Q: What surface does this minibinder cover on its target, a DOMON-like domain-containing protein from Sphingorhabdus?

Target: MKCHPDTPTKAVDEFTVEVELQEHGRIWIRYHVVAPVDELTLGLPSAAERTDGLWKTTCFEAFVMQAGNPGYLEFNFAPSSEWAAYSFSGYREAMEELPMPIAPELGNDVSQINFALEATFELPHAFADKDLLLAITAVIEELDGTKSYWSLAHPSGAPDFHHPDCFTLRLPARAEP

Starting binder: MEIPDRLWVRDDDEDQRVAYAIFLIRMLIRRAARNNDPRLVRSLQAILRDYASGEIDLEELAELVREAVREIRRRRRR

Predicted starting complex, target first:
């Protein structure tokens, strides 16, 4: 992951991600932050419910598009176990709640110097068996209120996770088992 | 209550979620002590005791901890 140059971090030493496309259009992601955890704003655990505005503090995100299609999905995962999912018809256009018949499964792996969030979620049927492009992003808030913006890639200018240049991770359609 | 140095916390496991909450508050207490803030240390310890005794629930705990974080930020604005 790359920290946006306009939003330098003081606490984060390393930020890595692992992504796996699983059966039945399920995606598994592990976000791993190496930092003094007592310098991060993680919030306390909450009910694992859909919540808007999670990006205002520490939030781990995945954007999913079908290759060649202007529409995309946005998933937000918080350390509190709160989550959100949205659909867009194009760049920041026609945002709607994405129905999630099965809520994302979230887990945290935490120590004094490590924070990791694992998320497993199922894509809508229309995205199953398609070539996918992903943007993997995060907002990391520190206890002093400093925010850093992380992505696999950043467009020029201010942080913009919805920008097409962020969708750099390709997941080819799975072959039949 | 003894909290290990590393936790795995599932979103559907109440005991793990409680252990995580206590872990995070203890981290804040250690930070306040390192920064020579004994009033904040006592405040966070009192919040933790009230939660452990059942006087406040997890939602009230979260609210009180958010206030403590706001206090940390106010001091850094000087």
């Amino acid at each position: 992951m790359k920290c946006h140059p306009d939003t330098p971090t003081k606490a984060v030493d390393e930020f890595t991600v692992e992504v796996e496309l699983q059966e039945h259009g399920r995606i598994w992601i592990r976000y791993h932050v190496v930092a003094p955890v007592d310098e991060l704003t993680l919030g306390l655990p909450s009910a694992a419910e859909r919540t808007d505005g999670l990006w205002k503090t520490t939030c781990f995100e995945a954007f999913v598009m079908q290759a060649g299609n202007p529409g995309y999905l946005e998933f937000n995962f918080a350390p509190s176990s709160e989550w959100a999912a949205y659909s867009f018809s194009g760049y920041r256009e026609a945002m709607e709640e994405l129905p999630m018949p099965i809520a994302p499964e979230l887990g945290n792996d935490v120590s004094q110097i490590n924070f990791a969030l694992e998320a497993t979620f199922e894509l809508p049927h229309a995205f199953a068996d398609k070539d996918l492009l992903l943007a993997i992003t995060a907002v990391i808030e520190e206890l002093d209120g400093t925010k850093s913006y992380w992505s696999l890639a950043h467009p020029s200018g201010a942080p913009d996770f919805h920008h097409p240049d962020c969708f750099t991770l390709r997941l080819p359609a799975r072959a039949e088992p | 209550m003894e909290i290990p140095d590393r936790l795995w916390v599932r979103d559907d496991d109440e005991d793990q979620r409680v252990a995580y909450a206590i872990f995070l508050i203890r981290m804040l207490i250690r930070r306040a002590a390192r920064n020579n803030d004994p009033r904040l240390v006592r405040s966070l310890q009192a919040i933790l005791r009230d939660y452990a005794s059942g006087e406040i629930d997890l939602e009230e705990l979260a609210e009180l901890v958010r206030e403590a974080v706001r206090e940390i930020r106010r001091r850094r604005r000087r």

A: A binder strand pairs with the target's L106 to V110. Binder helices 1 and 3 cover the target's loops around L44, P45 and L143, and the acidic D38 and E39. Every structure and effect here comes from structure prediction, with no binding measured. Each step makes swaps in the reference, the best binder so far.

Q: The binder's loop residue R6 forms a salt bridge with target D109 and touches S111, close to the target's own R30. Binder R30, in helix 1, grazes target Q112. What effect is expected from R6Y+R30E?

A: Binding is expected to diminish, so the reference stays. No reliable pose emerges, leaving the new contacts unknown. Removing positive charge and adding negative charge may suit this acidic surface poorly.

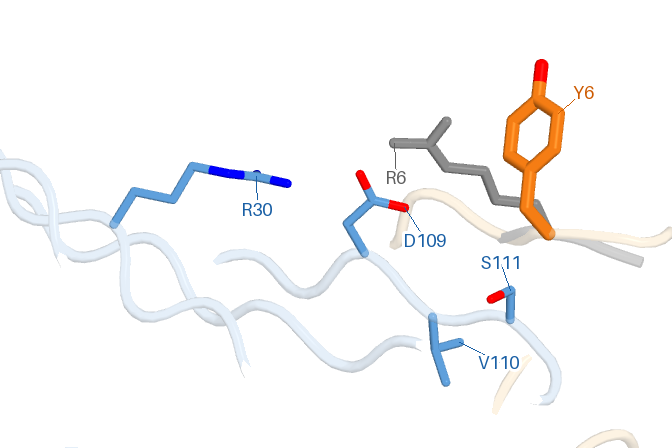
R6Y beside target R30, D109, V110 and S111, with the old side chain gray, the new one orange and target residues blue. In every panel, a dashed line is a polar contact in that particular model; the text goes by what most predictions agree on, which may be fewer bonds.

Q: R76, in helix 3, has no lasting target contact. Would R76A hurt binding?

A: No, it is predicted to help, and becomes the reference. A76 rests against target D144, and binder L24 picks up target L42. A small side chain that favors helices may let this end settle closer.

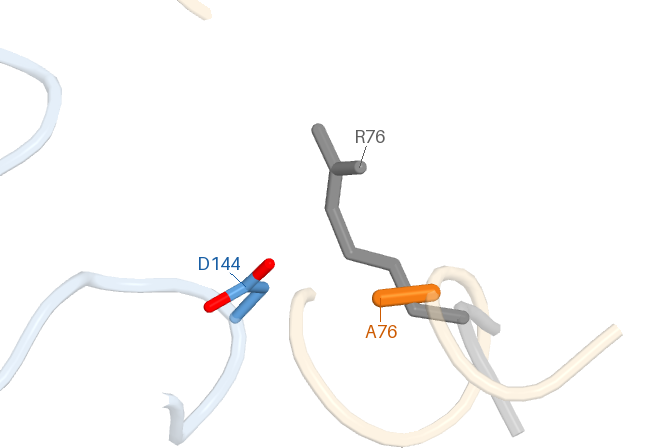
R76A beside target D144.

Q: Loop residue D11 touches target A48 and hydrogen-bonds to L106's backbone. R73, in helix 3, bonds to target T41 and L143's backbone, pairs with E141, and touches D144 and G145. Should I expect a boost from D11N+R73I?

A: No, expect about the same binding, so neither is kept. N11 retains the packing and the backbone pairing with target L106. I73 lies against target E141 and L143, so nonpolar contact may offset the lost polar bonds.

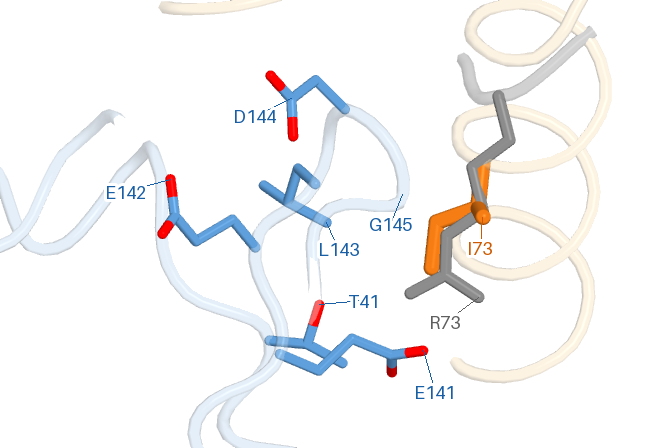
R73I beside target T41 and E141 to G145.

Q: L58, in helix 3, leans on target P45, and R73 still holds target T41 and E141. Could L58Y+R73K weaken the interaction?

A: Unlikely; the prediction is stronger binding, and both join the reference. Y58 keeps target P45 and hydrogen-bonds to its backbone. K73 preserves the bonds to target T41 and E141 while packing against L143. Either could explain the gain, which comes despite binder L61, A62 and V69 losing contacts.

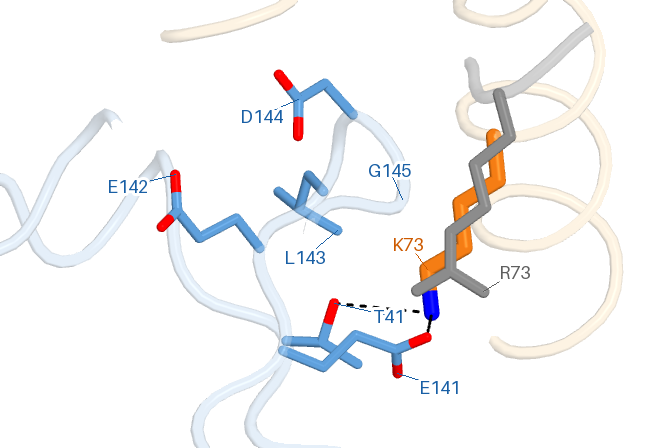
R73K beside target T41 and E141 to G145.

Q: L24, in helix 1, sits against target L42 and L44. Does L24Q improve affinity?

A: No, predicted affinity is about equal, and L24 stays. Q24 loses target L42 but keeps L44 and bonds to G43's backbone. An amide able to reach the loop's backbone may make up for reduced hydrophobic contact.

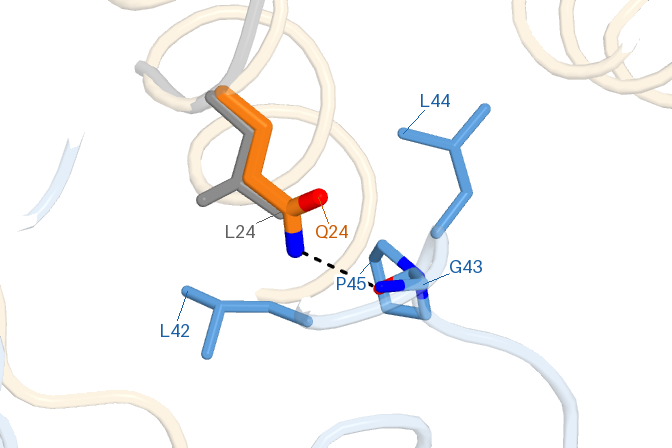
L24Q beside target L42 to P45.

Q: Binder R30 now hydrogen-bonds to target Q112, and V65, in helix 3, touches target L44. Is R30E+V65I predicted to be the better binder?

A: No, predicted far worse, and it is dropped. I65 still meets target L44, but E30 has no stable partner, and binder Y20 and M27 lose target N108 and Q112, respectively. R30E has now appeared in two declines, suggesting repulsion near target D38, though it is never tested alone.

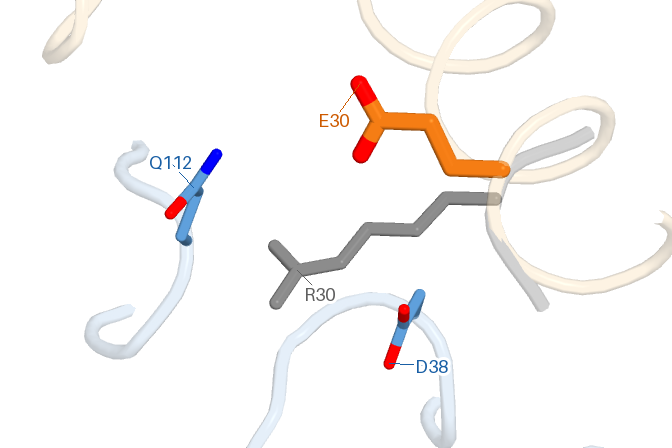
R30E beside target D38 and Q112.

Q: R31, in helix 1, touches target D38 and L143 and forms a salt bridge with E39. What is the expected effect of R31F?

A: Essentially none is expected, so R31 remains. F31 lies against target E39 and L143. The ring's packing may replace what the salt bridge contributed.

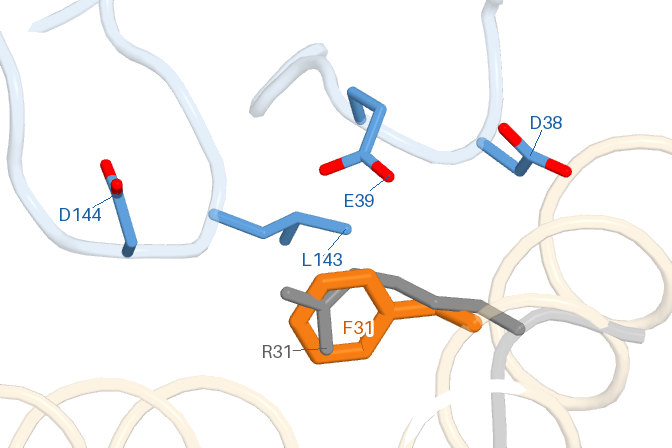
R31F beside target D38, E39, L143 and D144.

Q: In the binder's strand, L7 packs against target V110 and pairs with its backbone, while W8 covers target G107 to D109 and E118. Would L7Q+W8Y hurt?

A: No, likely no real effect, and the reference stands. Q7 keeps only the backbone bond, Y8 touches only target D109, and binder V9 gains packing with target N108. Strand pairing seems to matter more here than these side chains.

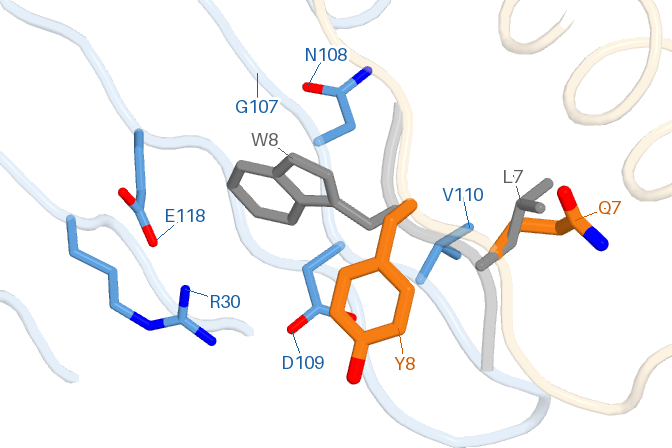
L7Q+W8Y beside target R30, G107 to V110 and E118.

Q: Back to L24, against target L42 and L44. Should I expect L24F to boost binding?

A: No, expect a steep decline, so it is set aside. F24 keeps target L44 but loses L42, and binder Y20, A21 and M27 each give up an interaction. Since glutamine also loses target L42 without harm, the likelier cause is a rigid, bulky ring displacing helix 1.

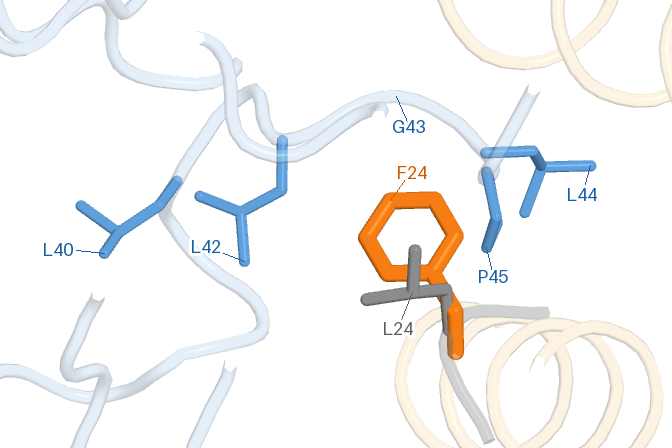
L24F beside target L40 and L42 to P45.

Q: M27, in helix 1, touches target D38 and Q112, and Y58 holds target P45. Could M27F+Y58E weaken the interaction?

A: Yes, it likely weakens it greatly, and neither is kept. F27 adds target V37 and S111, but E58 comes away from the target, and binder L24, L28 and R30 lose contacts. Uncovering the proline or crowding helix 1 could each be responsible.

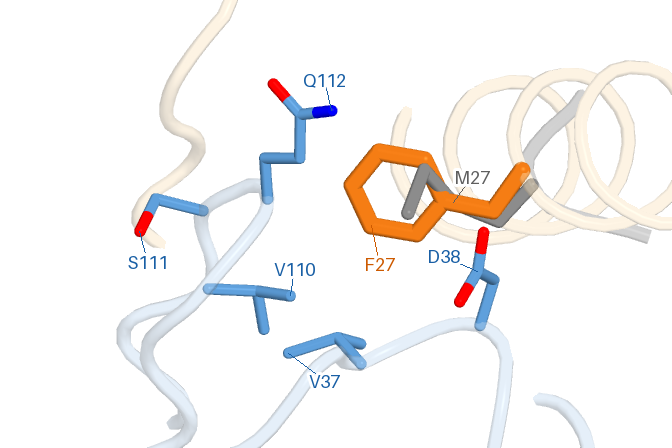
M27F beside target V37, D38 and V110 to Q112.

Q: F23, in helix 1, covers target V110 and S111. L61, in helix 3, only brushes target L44. Does F23I+L61E give better affinity?

A: No, much poorer predicted affinity, so the reference is unchanged. I23 makes no lasting contact, and E61 still just brushes target L44. Isoleucine may be too short, while a charge replacing leucine may disturb the binder's own packing.

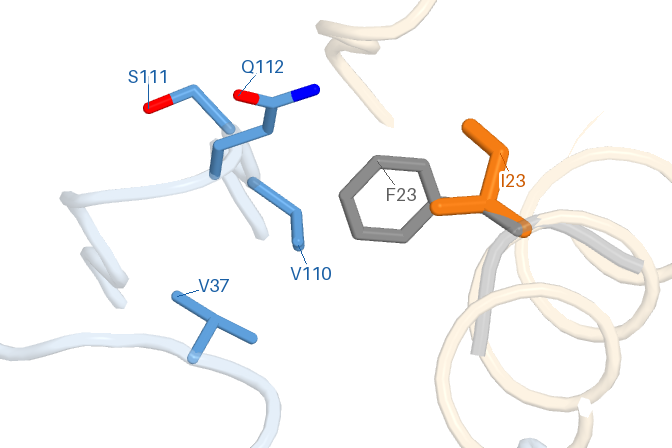
F23I beside target V37 and V110 to Q112.

Q: A62, in helix 3, hardly reaches target L44. Is A62I predicted to bind better?

A: No, predicted worse, and A62 stays. I62 does pack against target L44, but binder Y58 loses packing with target P45, and binder I72 with target L143. The extra bulk may shift helix 3, costing more than it adds.

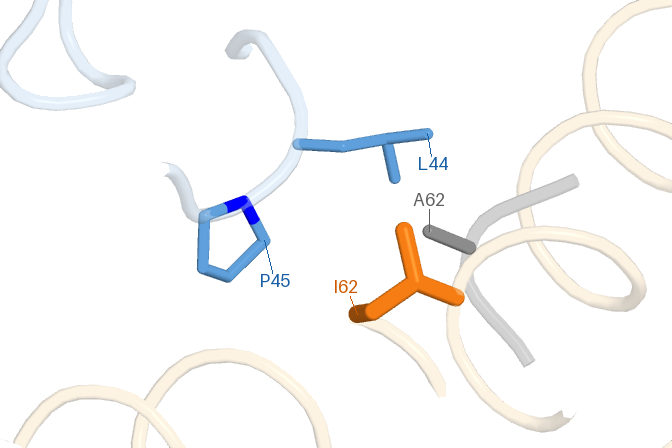
A62I beside target L44 and P45.

Q: R17, in helix 1, lies along target P45 and S46, and M27 meets target D38 and Q112. What should R17T+M27K do?

A: It is expected to diminish binding and is not carried forward. T17 keeps only target P45, while K27 touches the same residues as methionine, without a salt bridge. Lysine may bring an uncompensated charge, or threonine may suit the helix poorly; the contacts don't settle it.

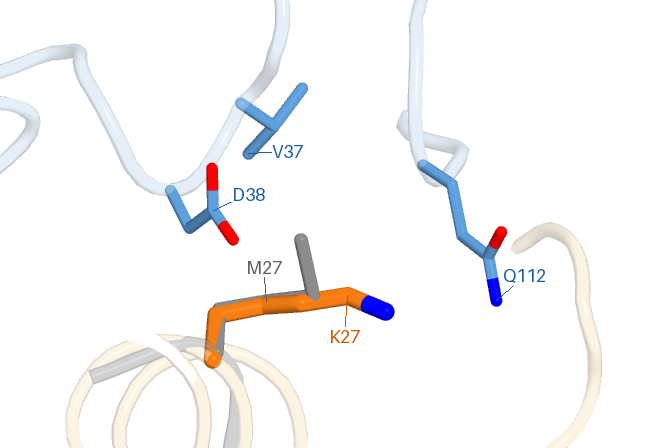
M27K beside target V37, D38 and Q112.

Q: F23 covers target V110 and S111, and L24 meets target L42 and L44. Would F23L+L24N hurt?

A: Yes, it is predicted to hurt badly, so both are discarded. L23 keeps only target V110. N24 bonds to target G43's backbone, as glutamine does, but packs against neither leucine. Shortening both neighbors probably leaves the middle of the interface underfilled.

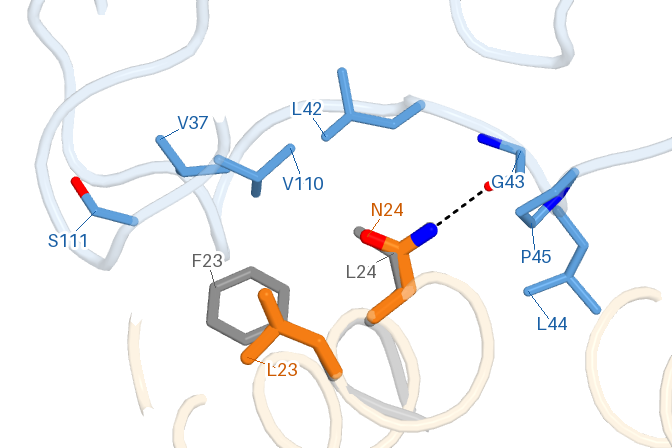
F23L+L24N beside target V37, L42 to P45, V110 and S111.

Q: With F23 still on target V110 and S111, should I expect a boost from F23Y?

A: No, expect little change, and F23 remains. Y23 keeps both contacts and bonds to target Q112's backbone, while binder L24 and Y58 lose some packing. Given the declines involving isoleucine and leucine, the aromatic ring seems to be what counts.

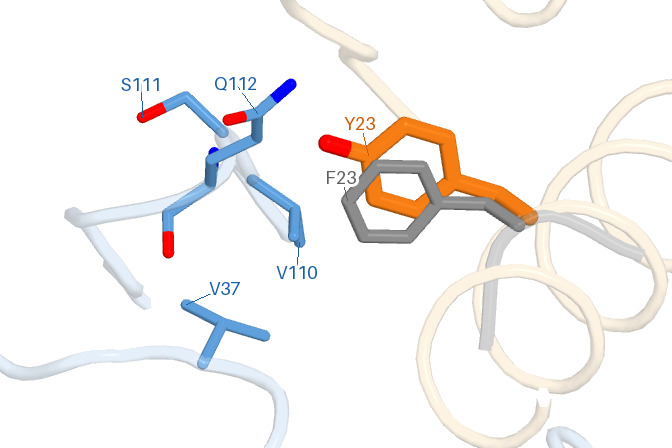
F23Y beside target V37 and V110 to Q112.

Q: Y58 holds target P45, and V65 touches target L44. Could Y58R+V65R weaken the interaction?

A: Yes, it likely weakens it sharply, and the reference holds. R58 finds no steady partner. R65 keeps target L44 and bonds to L42's backbone, but binder L28 and I72 lose target L143. Charges probably fit this nonpolar patch poorly, even on an acidic target.

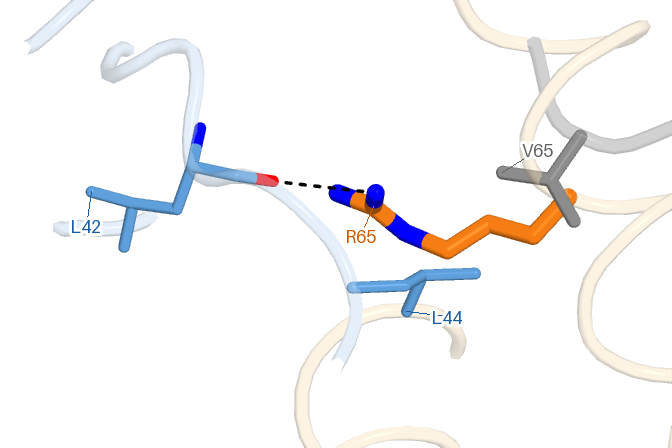
V65R beside target L42 and L44.

Q: D11 touches target A48 and bonds to L106's backbone, and R17 lies along target P45 and S46. Does D11A+R17Q give better affinity?

A: Yes, better predicted affinity, making this the reference. A11 loses target A48 but keeps its packing and backbone pairing with L106. Q17 retains target P45 and trades S46 for a hydrogen bond to S81. That bond may help, as may removing an acid, although the earlier pair containing D11N brings no gain.

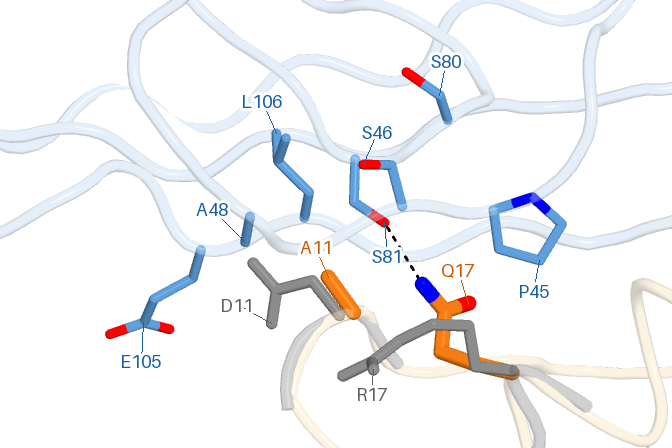
D11A+R17Q beside target P45, S46, A48, S81 and L106.

Q: Which design is best overall?

A: This reference, carrying D11A+R17Q+L58Y+R73K+R76A. It is predicted to bind far better than the start, with a confidently modelled interface.

Final binder: MEIPDRLWVRADDEDQQVAYAIFLIRMLIRRAARNNDPRLVRSLQAILRDYASGEIDYEELAELVREAVREIKRRARR

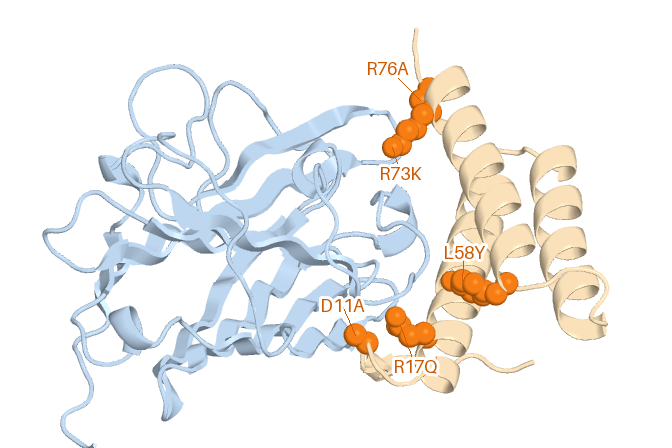
The final complex, with the target pale blue, the binder pale orange and side chains that differ from the start as orange spheres.

Q: What does this target want from a binder?

A: The predictions favor backbone pairing from binder positions 7, 9 and 11 to target V110, N108 and L106, with some freedom in the side chains. The center favors an aromatic at binder 23 over target V110 and S111, leucine or glutamine at 24 against target L44, and a small residue at 62. The best design also places Y58 on target P45 and keeps M27 and V65.

Around the edge, it has Q17 reaching target S81, K73 pairing with target E141, and A76 against target D144. Its arginines at 6, 31 and 34 meet target acids, though phenylalanine serves about as well at 31.

The predictions argue against extra bulk at binder 24 or 62. From paired swaps, and so less certainly, they also disfavor glutamate at 30, shorter aliphatic residues at 23, asparagine at 24, replacing M27 with lysine or phenylalanine, and charges at 58, 61 or 65.